Researcher: One phenylalanine stands out here, near the end of a helix on an ABM domain-containing protein from Bacteroidota. Several side chains of our nanobody crowd around it.
Target: MVIEYIRYQVELSGREAFLAAYTQAAAQLDASPYCLTYQLSECLEEAGQFILRIEWTSAGEHLDGFRKSDLFPAFFAHVKGFFTSIQEMRHYQFIPLHGKKEPAA
Starting nanobody: QVQLVESGGGLVQAGGSLRLSCAASGSISGILIFGWYRQAPGKQRDFLAVILDNGLPFYADSVKGRFTISRDNAKNTAYLQMNSLKVEDTAVYYCAALVEGEAYRLYWGQGTQVTVSS

This is the structural model for those sequences.
């Protein structure tokens, strides 16, 4: 399993279009057998900054499985105008240091 | 370090054609995406076209059928063929590229002026 982080800077005038585009593109992540989870978050300190976190089954399955499949062009068609909002895109090895607590009811 | 340089801009009559080039130089292992944008005076930067490393293009609706993006991966160069130019196409045209290294990084060119006269 690898974690992909994509950092974006989106002009505030384009924020709603960005969110709508990625909401639609999520269908292609849902359809991929290699995408385990995805999460989009907006920075509280600076509006218009986002981070997309994607868990892939492996780096090879991300790059050779998803990126080379028909799912990637379909994904990219939704977000094609926002690739210039990408500031950084990196893959990280998962380190098994994690925990989860349930919120109080 | 990577640099993008646009060329091919200039003055052209309405109905005419221009071909823009964007040459990438520096320490490059690959370019995932090239894109073309433009900015007219007093307006925001507009998306025009992108092309993936496999040659698959995507266009803004406003330029479909008139503009064609292409790339030469061996030269790390993208092209924008602009046909049937209109006065409203007058703008500074910018190239952008998502360049592969240890991480992908975005680079912009300095821009090239295109002026379409009536």
């Amino acid at each position: 399993m690898v974690i992909e982080y994509i950092r974006y800077q989106v002009e505030l005038s384009g924020r709603e279009a960005f969110l709508a585009a990625y909401t639609q593109a999520a269908a292609q992540l849902d359809a991929s057998p290699y995408c385990l989870t995805y999460q989009l978050s907006e920075c509280l300190e600076e509006a218009g900054q986002f981070i997309l976190r994607i868990e892939w089954t492996s780096a090879g399955e991300h790059l050779d499985g998803f990126r080379k499949s028909d799912l990637f062009p379909a994904f990219f068609a939704h977000v094609k105008g926002f690739f210039t909002s990408i500031q950084e895109m990196r893959h990280y090895q998962f380190i098994p240091l994690h925990g989860k607590k349930e919120p109080a009811a | 370090q990577v640099q993008l340089v646009e060329s091919g801009g200039g003055l052209v009559q309405a109905g005419g054609s221009l071909r823009l080039s964007c040459a990438a130089s520096g320490s490059i292992s690959g370019i995932l995406i090239f894109g073309w944008y433009r900015q007219a005076p007093g307006k925001q930067r507009d998306f025009l076209a992108v092309i993936l490393d496999n040659g698959l293009p995507f266009y803004a609706d406003s330029v479909k059928g008139r503009f064609t993006i292409s790339r030469d991966n061996a030269k790390n160069t993208a092209y924008l063929q602009m046909n049937s130019l209109k006065v409203e196409d007058t703008a500074v045209y910018y190239c952008a590229a998502l360049v592969e290294g240890e991480a992908y990084r975005l680079y912009w060119g300095q821009g090239t002026q295109v002026t379409v006269s009536s």
What surrounds that residue, and how far can we trust the picture?

Modeller: It is F83 of the target. Around it lie F72, P73 and F76, a greasy helical patch, with R67 at one edge and the strand Q87 to R90 at the other. In the starting design, the binder's I33, V50, L98 and L106 all pack on F83. Numbering simply runs along each chain, not by an antibody scheme. Structures and binding outcomes alike come from a prediction model; no assay has measured them.

Researcher: Take G to S at position 35, in CDR1.

Modeller: This variant scores far below the working design, which stays as it is. G35 only grazes F83, and with serine the model no longer settles on a binding pose. Glycine has no side chain, so even a small one may be too much here.

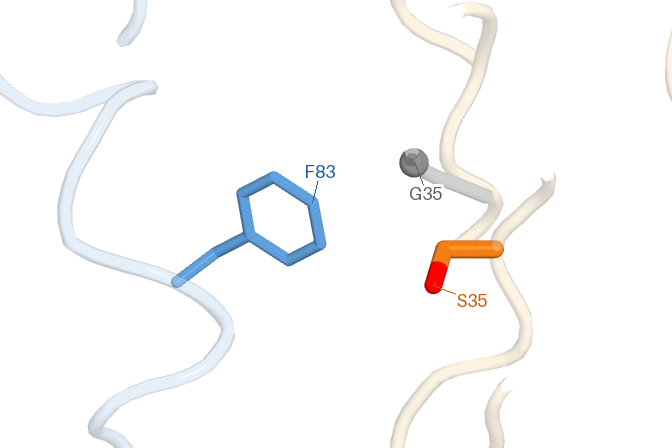
G to S at position 35 beside target residue F83, with the old side chain gray, the new one orange and the target blue. The close-ups each come from a single predicted structure, whose polar contacts are dashed; the text counts only contacts that most of the models share.

Researcher: And L to Y at position 98, in CDR3?

Modeller: Predicted affinity is lower, so L98 stays. The leucine packs on F83; the tyrosine variant has no reliable pose, leaving its contacts unknown. Tyrosine is larger and carries a polar hydroxyl, which may suit this greasy spot less well.

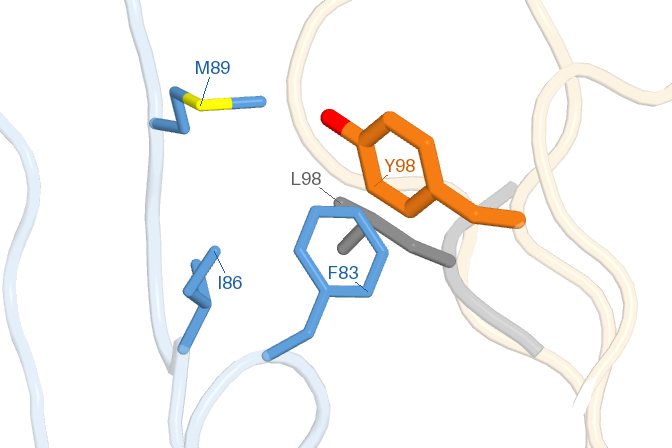
L to Y at position 98, with target residues F83, I86 and M89.

Researcher: The next variant has three mutations: D to F at position 53 and Y to R at position 59, both in CDR2, and L to I at position 98.

Modeller: Together they are predicted to diminish binding greatly, and none is kept. D53 has no steady partner at this stage, Y59 lightly touches the target's K80, and L98 packs on F83. The new pose is too uncertain to read. Arginine near K80 would set two positive charges close together, a possible cost, but the three effects can't be separated.

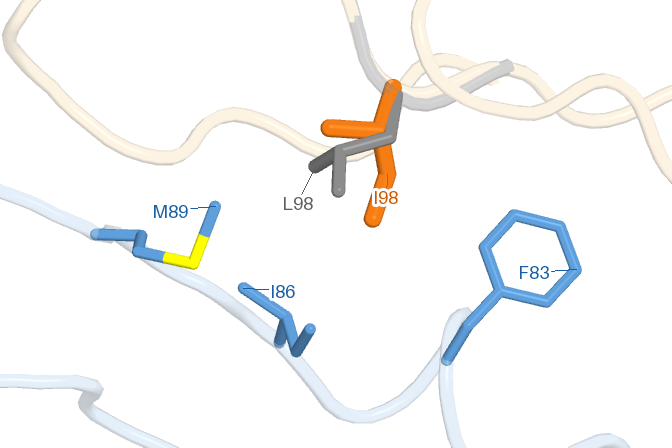
L to I at position 98, laid onto the earlier design's pose, with target residues F83, I86 and M89.

Researcher: What about L to K at position 32, in CDR1?

Modeller: The lysine variant scores below the working design, and L32 remains. Leucine lies against the target's R67. The model can't place the lysine version with confidence, but like charges repel, so a positive side chain facing R67 is a likely problem.

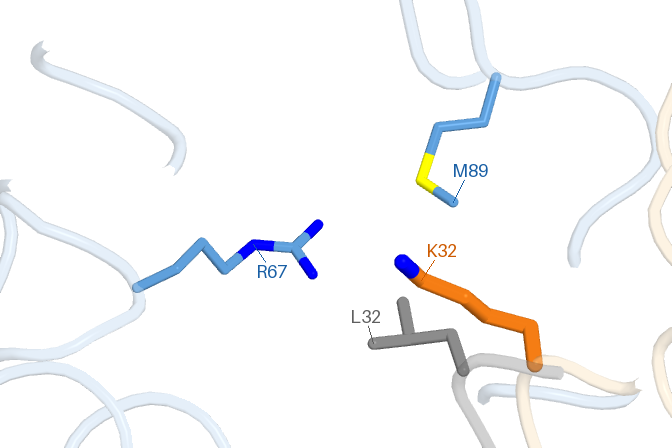
L to K at position 32, with target residues R67 and M89.

Researcher: Now two CDR2 mutations: V to F at position 50 and L to N at position 56.

Modeller: Predicted affinity is much lower, and both are dropped. V50 packs on F76 and F83, while L56 covers P73. No dependable pose replaces that arrangement. Polar asparagine is probably a poor substitute for leucine against P73, though the larger ring at position 50 could be equally to blame.

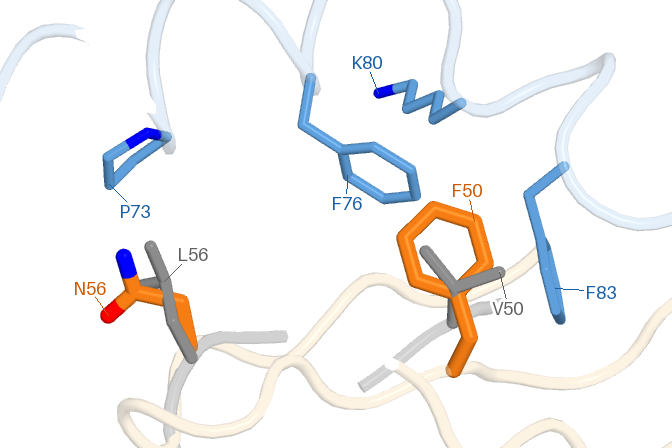
V to F at position 50 and L to N at position 56, with target residues P73, F76, K80 and F83.

Researcher: Consider V to F at position 50 again, now with F to D at position 58 in CDR2 and R to D at position 105 in CDR3.

Modeller: That combination scores below the working design, which is unchanged. F58 has the broadest greasy contact, spanning P73, F76, A77 and K80, and R105 sits near the like-charged R90. The variant's own pose is unclear. Putting a charged aspartate where F58 covers that patch may outweigh any relief at R90, but the mutations aren't tested apart.

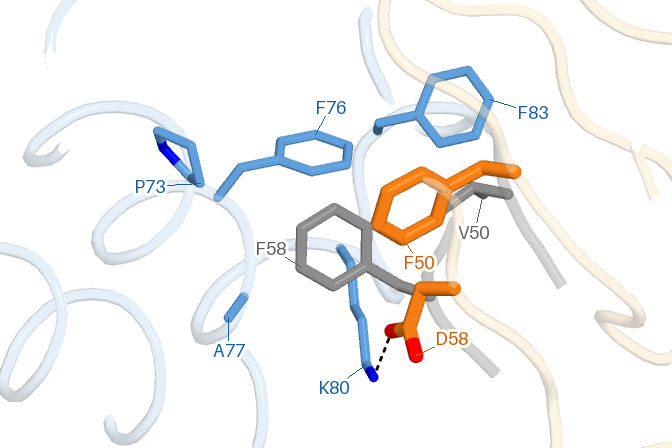
V to F at position 50 and F to D at position 58, with target residues P73, F76, A77, K80 and F83.

Researcher: Next, L to S at position 52 in CDR2, with A to N at position 103 in CDR3.

Modeller: A large predicted loss, so neither is carried forward. L52 packs on F72 and F76, and A103 rests on R90; the model finds no trustworthy replacement pose. Serine is smaller and more polar than leucine, so it would cover the phenylalanines less well. How much A103 contributes is unknown.

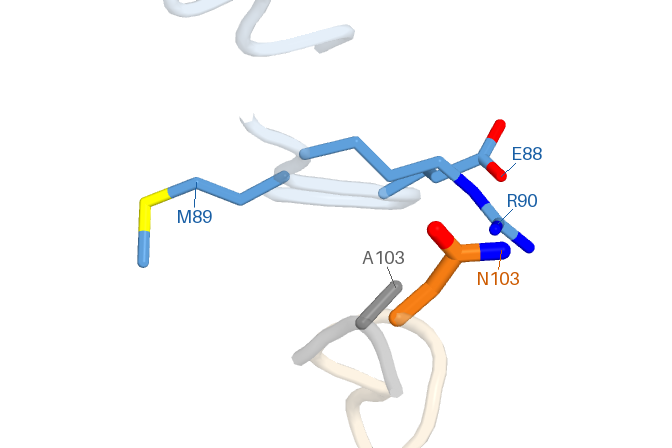
A to N at position 103, laid onto the earlier design's pose, with target residues E88, M89 and R90.

Researcher: How does I to P at position 33, in CDR1, do?

Modeller: It is predicted to boost binding, and P33 joins the working design. Proline keeps the isoleucine's packing on F76 and F83. Nearby, A96 gains contact with F83 while L98 gives it up. Contacts roughly balance, so they don't explain the gain; proline's stiffer backbone may help hold the loop in shape.

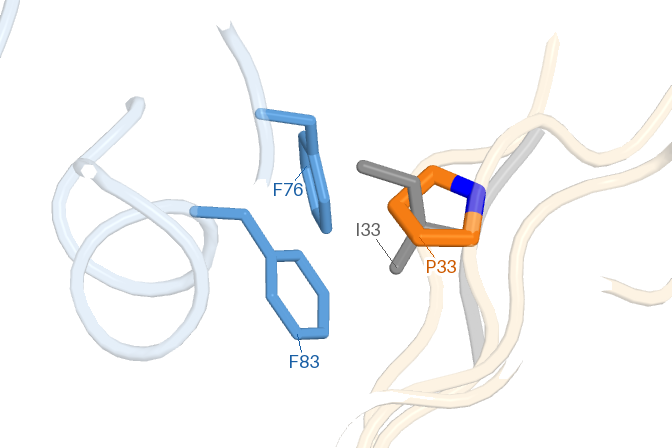
I to P at position 33, with target residues F76 and F83.

Researcher: On that background, try L to I at position 32, A to L at position 96 and R to S at position 105.

Modeller: Predicted affinity decreases sharply, and all three are left out. Yet I32 touches F72 as well as R67, L96 reaches T84 as well as F83, and S105 removes the like charge near R90. The binder's Y37 loses its hydrogen bond to T84, and F47 loses G81. Since several other contacts are gained, the list doesn't account for so large a drop.

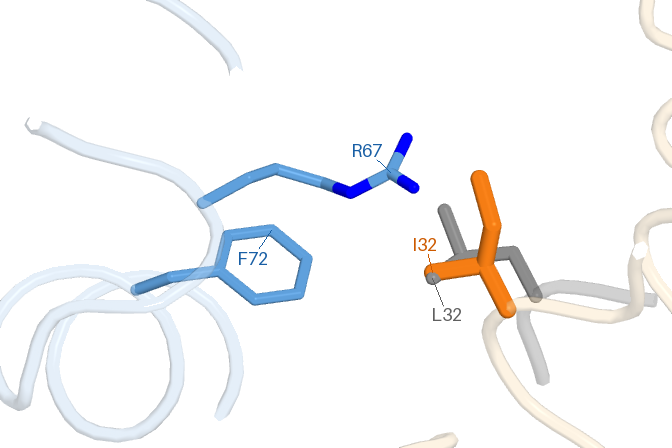
L to I at position 32, with target residues R67 and F72.

Researcher: Another triple: N to S at position 54 in CDR2, then V to I at position 99 and L to S at position 106 in CDR3.

Modeller: This one scores above the working design, and all three mutations are carried forward. Positions 54 and 99 have no steady target contact before or after. L106 packs on F83 and T84; S106 keeps T84, and its side chain hydrogen-bonds to the backbone of T84 and I86. Its own backbone also pairs with I86. Those polar links may compensate for Y37's lost hydrogen bonds to G81 and T84, but the gain belongs to the trio.

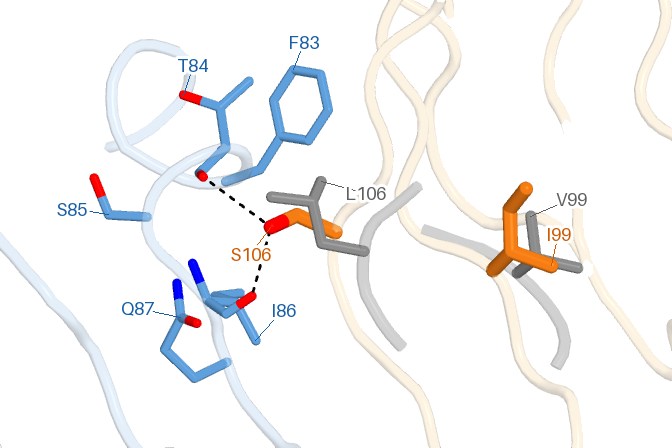
V to I at position 99 and L to S at position 106, with target residues F83, T84, S85, I86 and Q87.

Researcher: What follows from P to L at position 33, L to V at position 98 and Y to I at position 104?

Modeller: The variant falls far below the working design in predicted affinity, so P33, L98 and Y104 stay. L33 still packs on F76 and F83, and I104 keeps both its packing and its backbone pairing with M89. V98 shifts from I86 to F83. Meanwhile S106 loses its backbone pairing with I86, which may be part of the cost. No single mutation can be blamed.

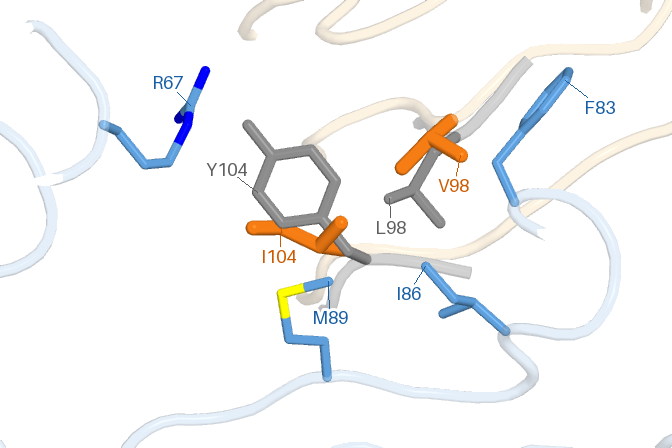
L to V at position 98 and Y to I at position 104, with target residues R67, F83, I86 and M89.

Researcher: And Y to D at position 104 alone?

Modeller: Predicted affinity is lower, and Y104 is retained. Aspartate still packs on M89 and pairs with it through the backbone. E100 even gains a salt bridge with R67, and E102 a backbone hydrogen bond to R90, while A103 loses R90. The contact count hides the likely issue: a small, charged side chain is a weaker greasy partner for M89 than tyrosine's ring.

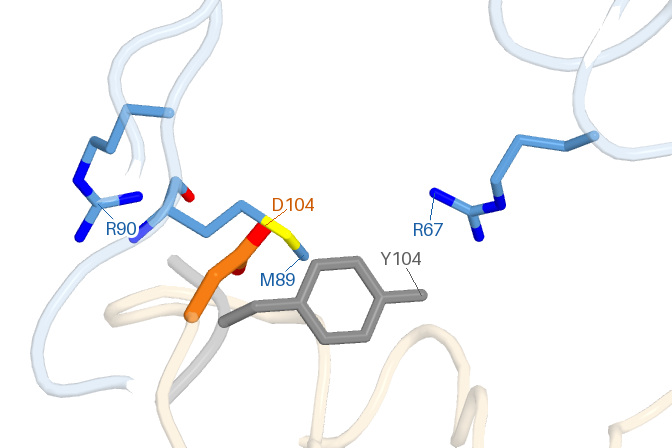
Y to D at position 104, with target residues R67, M89 and R90.

Researcher: Then S to Y at position 106.

Modeller: It is predicted to diminish binding severely, so S106 stays. The serine's hydrogen bonds to T84 and I86 can't be traced in the tyrosine variant, whose pose is unreliable. Tyrosine is much larger, and probably crowds a place where serine sits close to the target's backbone.

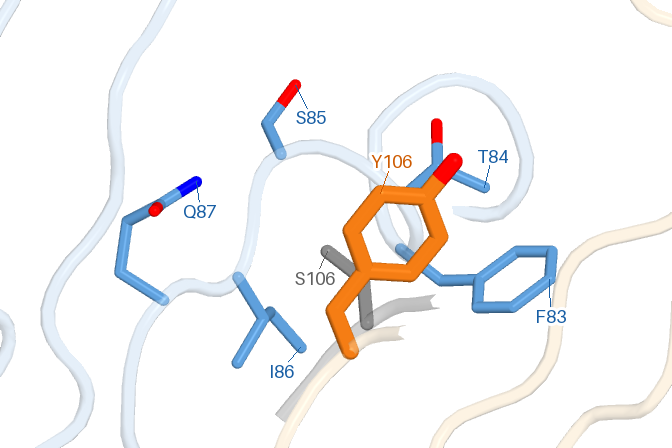
S to Y at position 106, with target residues F83, T84, S85, I86 and Q87.

Researcher: Now L to Y at position 56 in CDR2, paired with E to Q at position 100 in CDR3.

Modeller: Predicted affinity increases, and both enter the working design. Y56 still packs on P73, where an aromatic ring is a good partner for proline. L52 also reaches P73, and E102 forms a salt bridge with R90, though A96 leaves F83. Position 100 has no steady contact either way, and the pair shares the credit.

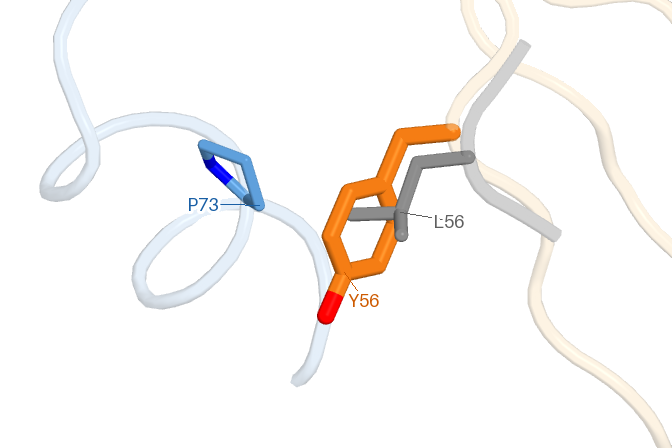
L to Y at position 56, with target residue P73.

Researcher: Next come G to S at position 30, G to T at position 101 and A to P at position 103.

Modeller: The triple scores below the working design and is set aside. S30 and T101 find no steady partner, as with the glycines. P103 touches E88 as well as R90, and A96 regains F83. However, the binder's D53 loses its salt bridge with R67, a plausible reason for the drop, whichever mutation causes it.

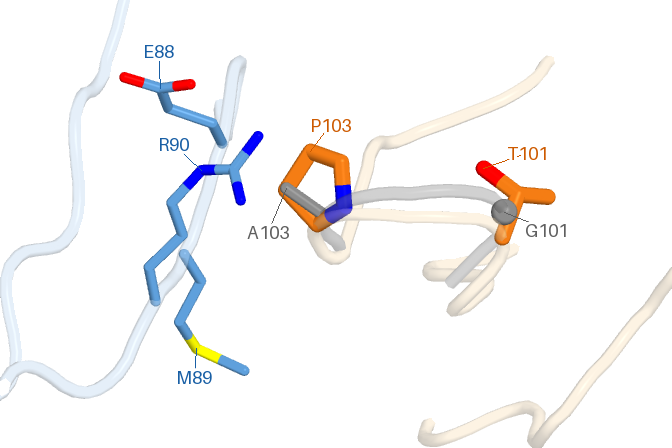
G to T at position 101 and A to P at position 103, with target residues E88, M89 and R90.

Researcher: What if position 33 goes from P to I?

Modeller: Predicted affinity is lower, so P33 stays. I33 keeps F76 and F83, while Y37, A96 and L98 all gain packing on F83. More contact accompanies a worse prediction, so the contacts don't explain it; proline's restricted backbone remains a possible reason.

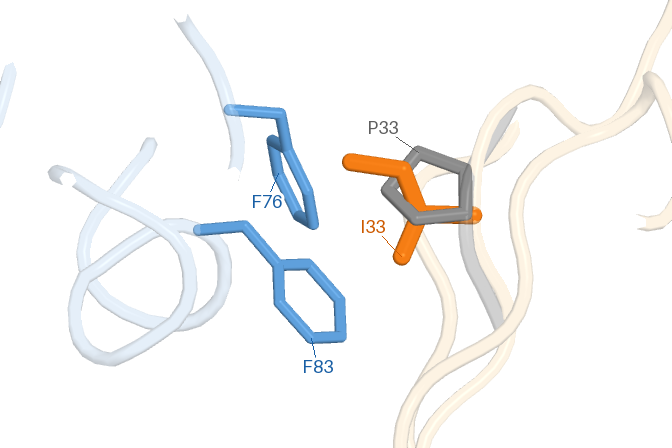
P to I at position 33, with target residues F76 and F83.

Researcher: Which design stands at the end?

Modeller: The one with P33, S54, Y56, I99, Q100 and S106, predicted to bind far better than the start, with a confident modelled interface.
Final nanobody: QVQLVESGGGLVQAGGSLRLSCAASGSISGILPFGWYRQAPGKQRDFLAVILDSGYPFYADSVKGRFTISRDNAKNTAYLQMNSLKVEDTAVYYCAALIQGEAYRSYWGQGTQVTVSS

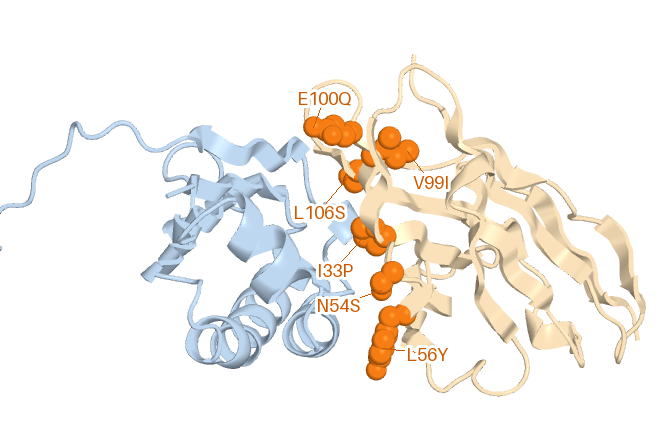
The whole final complex, target pale blue and binder pale orange, with side chains that differ from the start as orange spheres.

Researcher: So what does this target want from a binder?

Modeller: The predictions favor a greasy surface over F72, P73, F76 and F83, built from L32, P33, V50, L52, Y56 and F58. Proline beats isoleucine at position 33 in both direct comparisons. Lysine at 32 looks unfavorable by itself, and so does serine at 35, where glycine is preferred. Polar replacements at 52, 56 and 58 appear only in losing combinations, as does phenylalanine at 50, so those warnings are softer.

Along the strand, they favor leucine at 98 over tyrosine, tyrosine at 104 over aspartate, and small, polar serine at 106 over bulky tyrosine. Serine's advantage over leucine at 106 is less certain, because it arrived with two other mutations. Acidic D53 and E102 suit R67 and R90, though E102 is never tested directly. Avoid adding positive charge near R67 or bulk where the fit is close, and don't judge a variant by its number of contacts alone.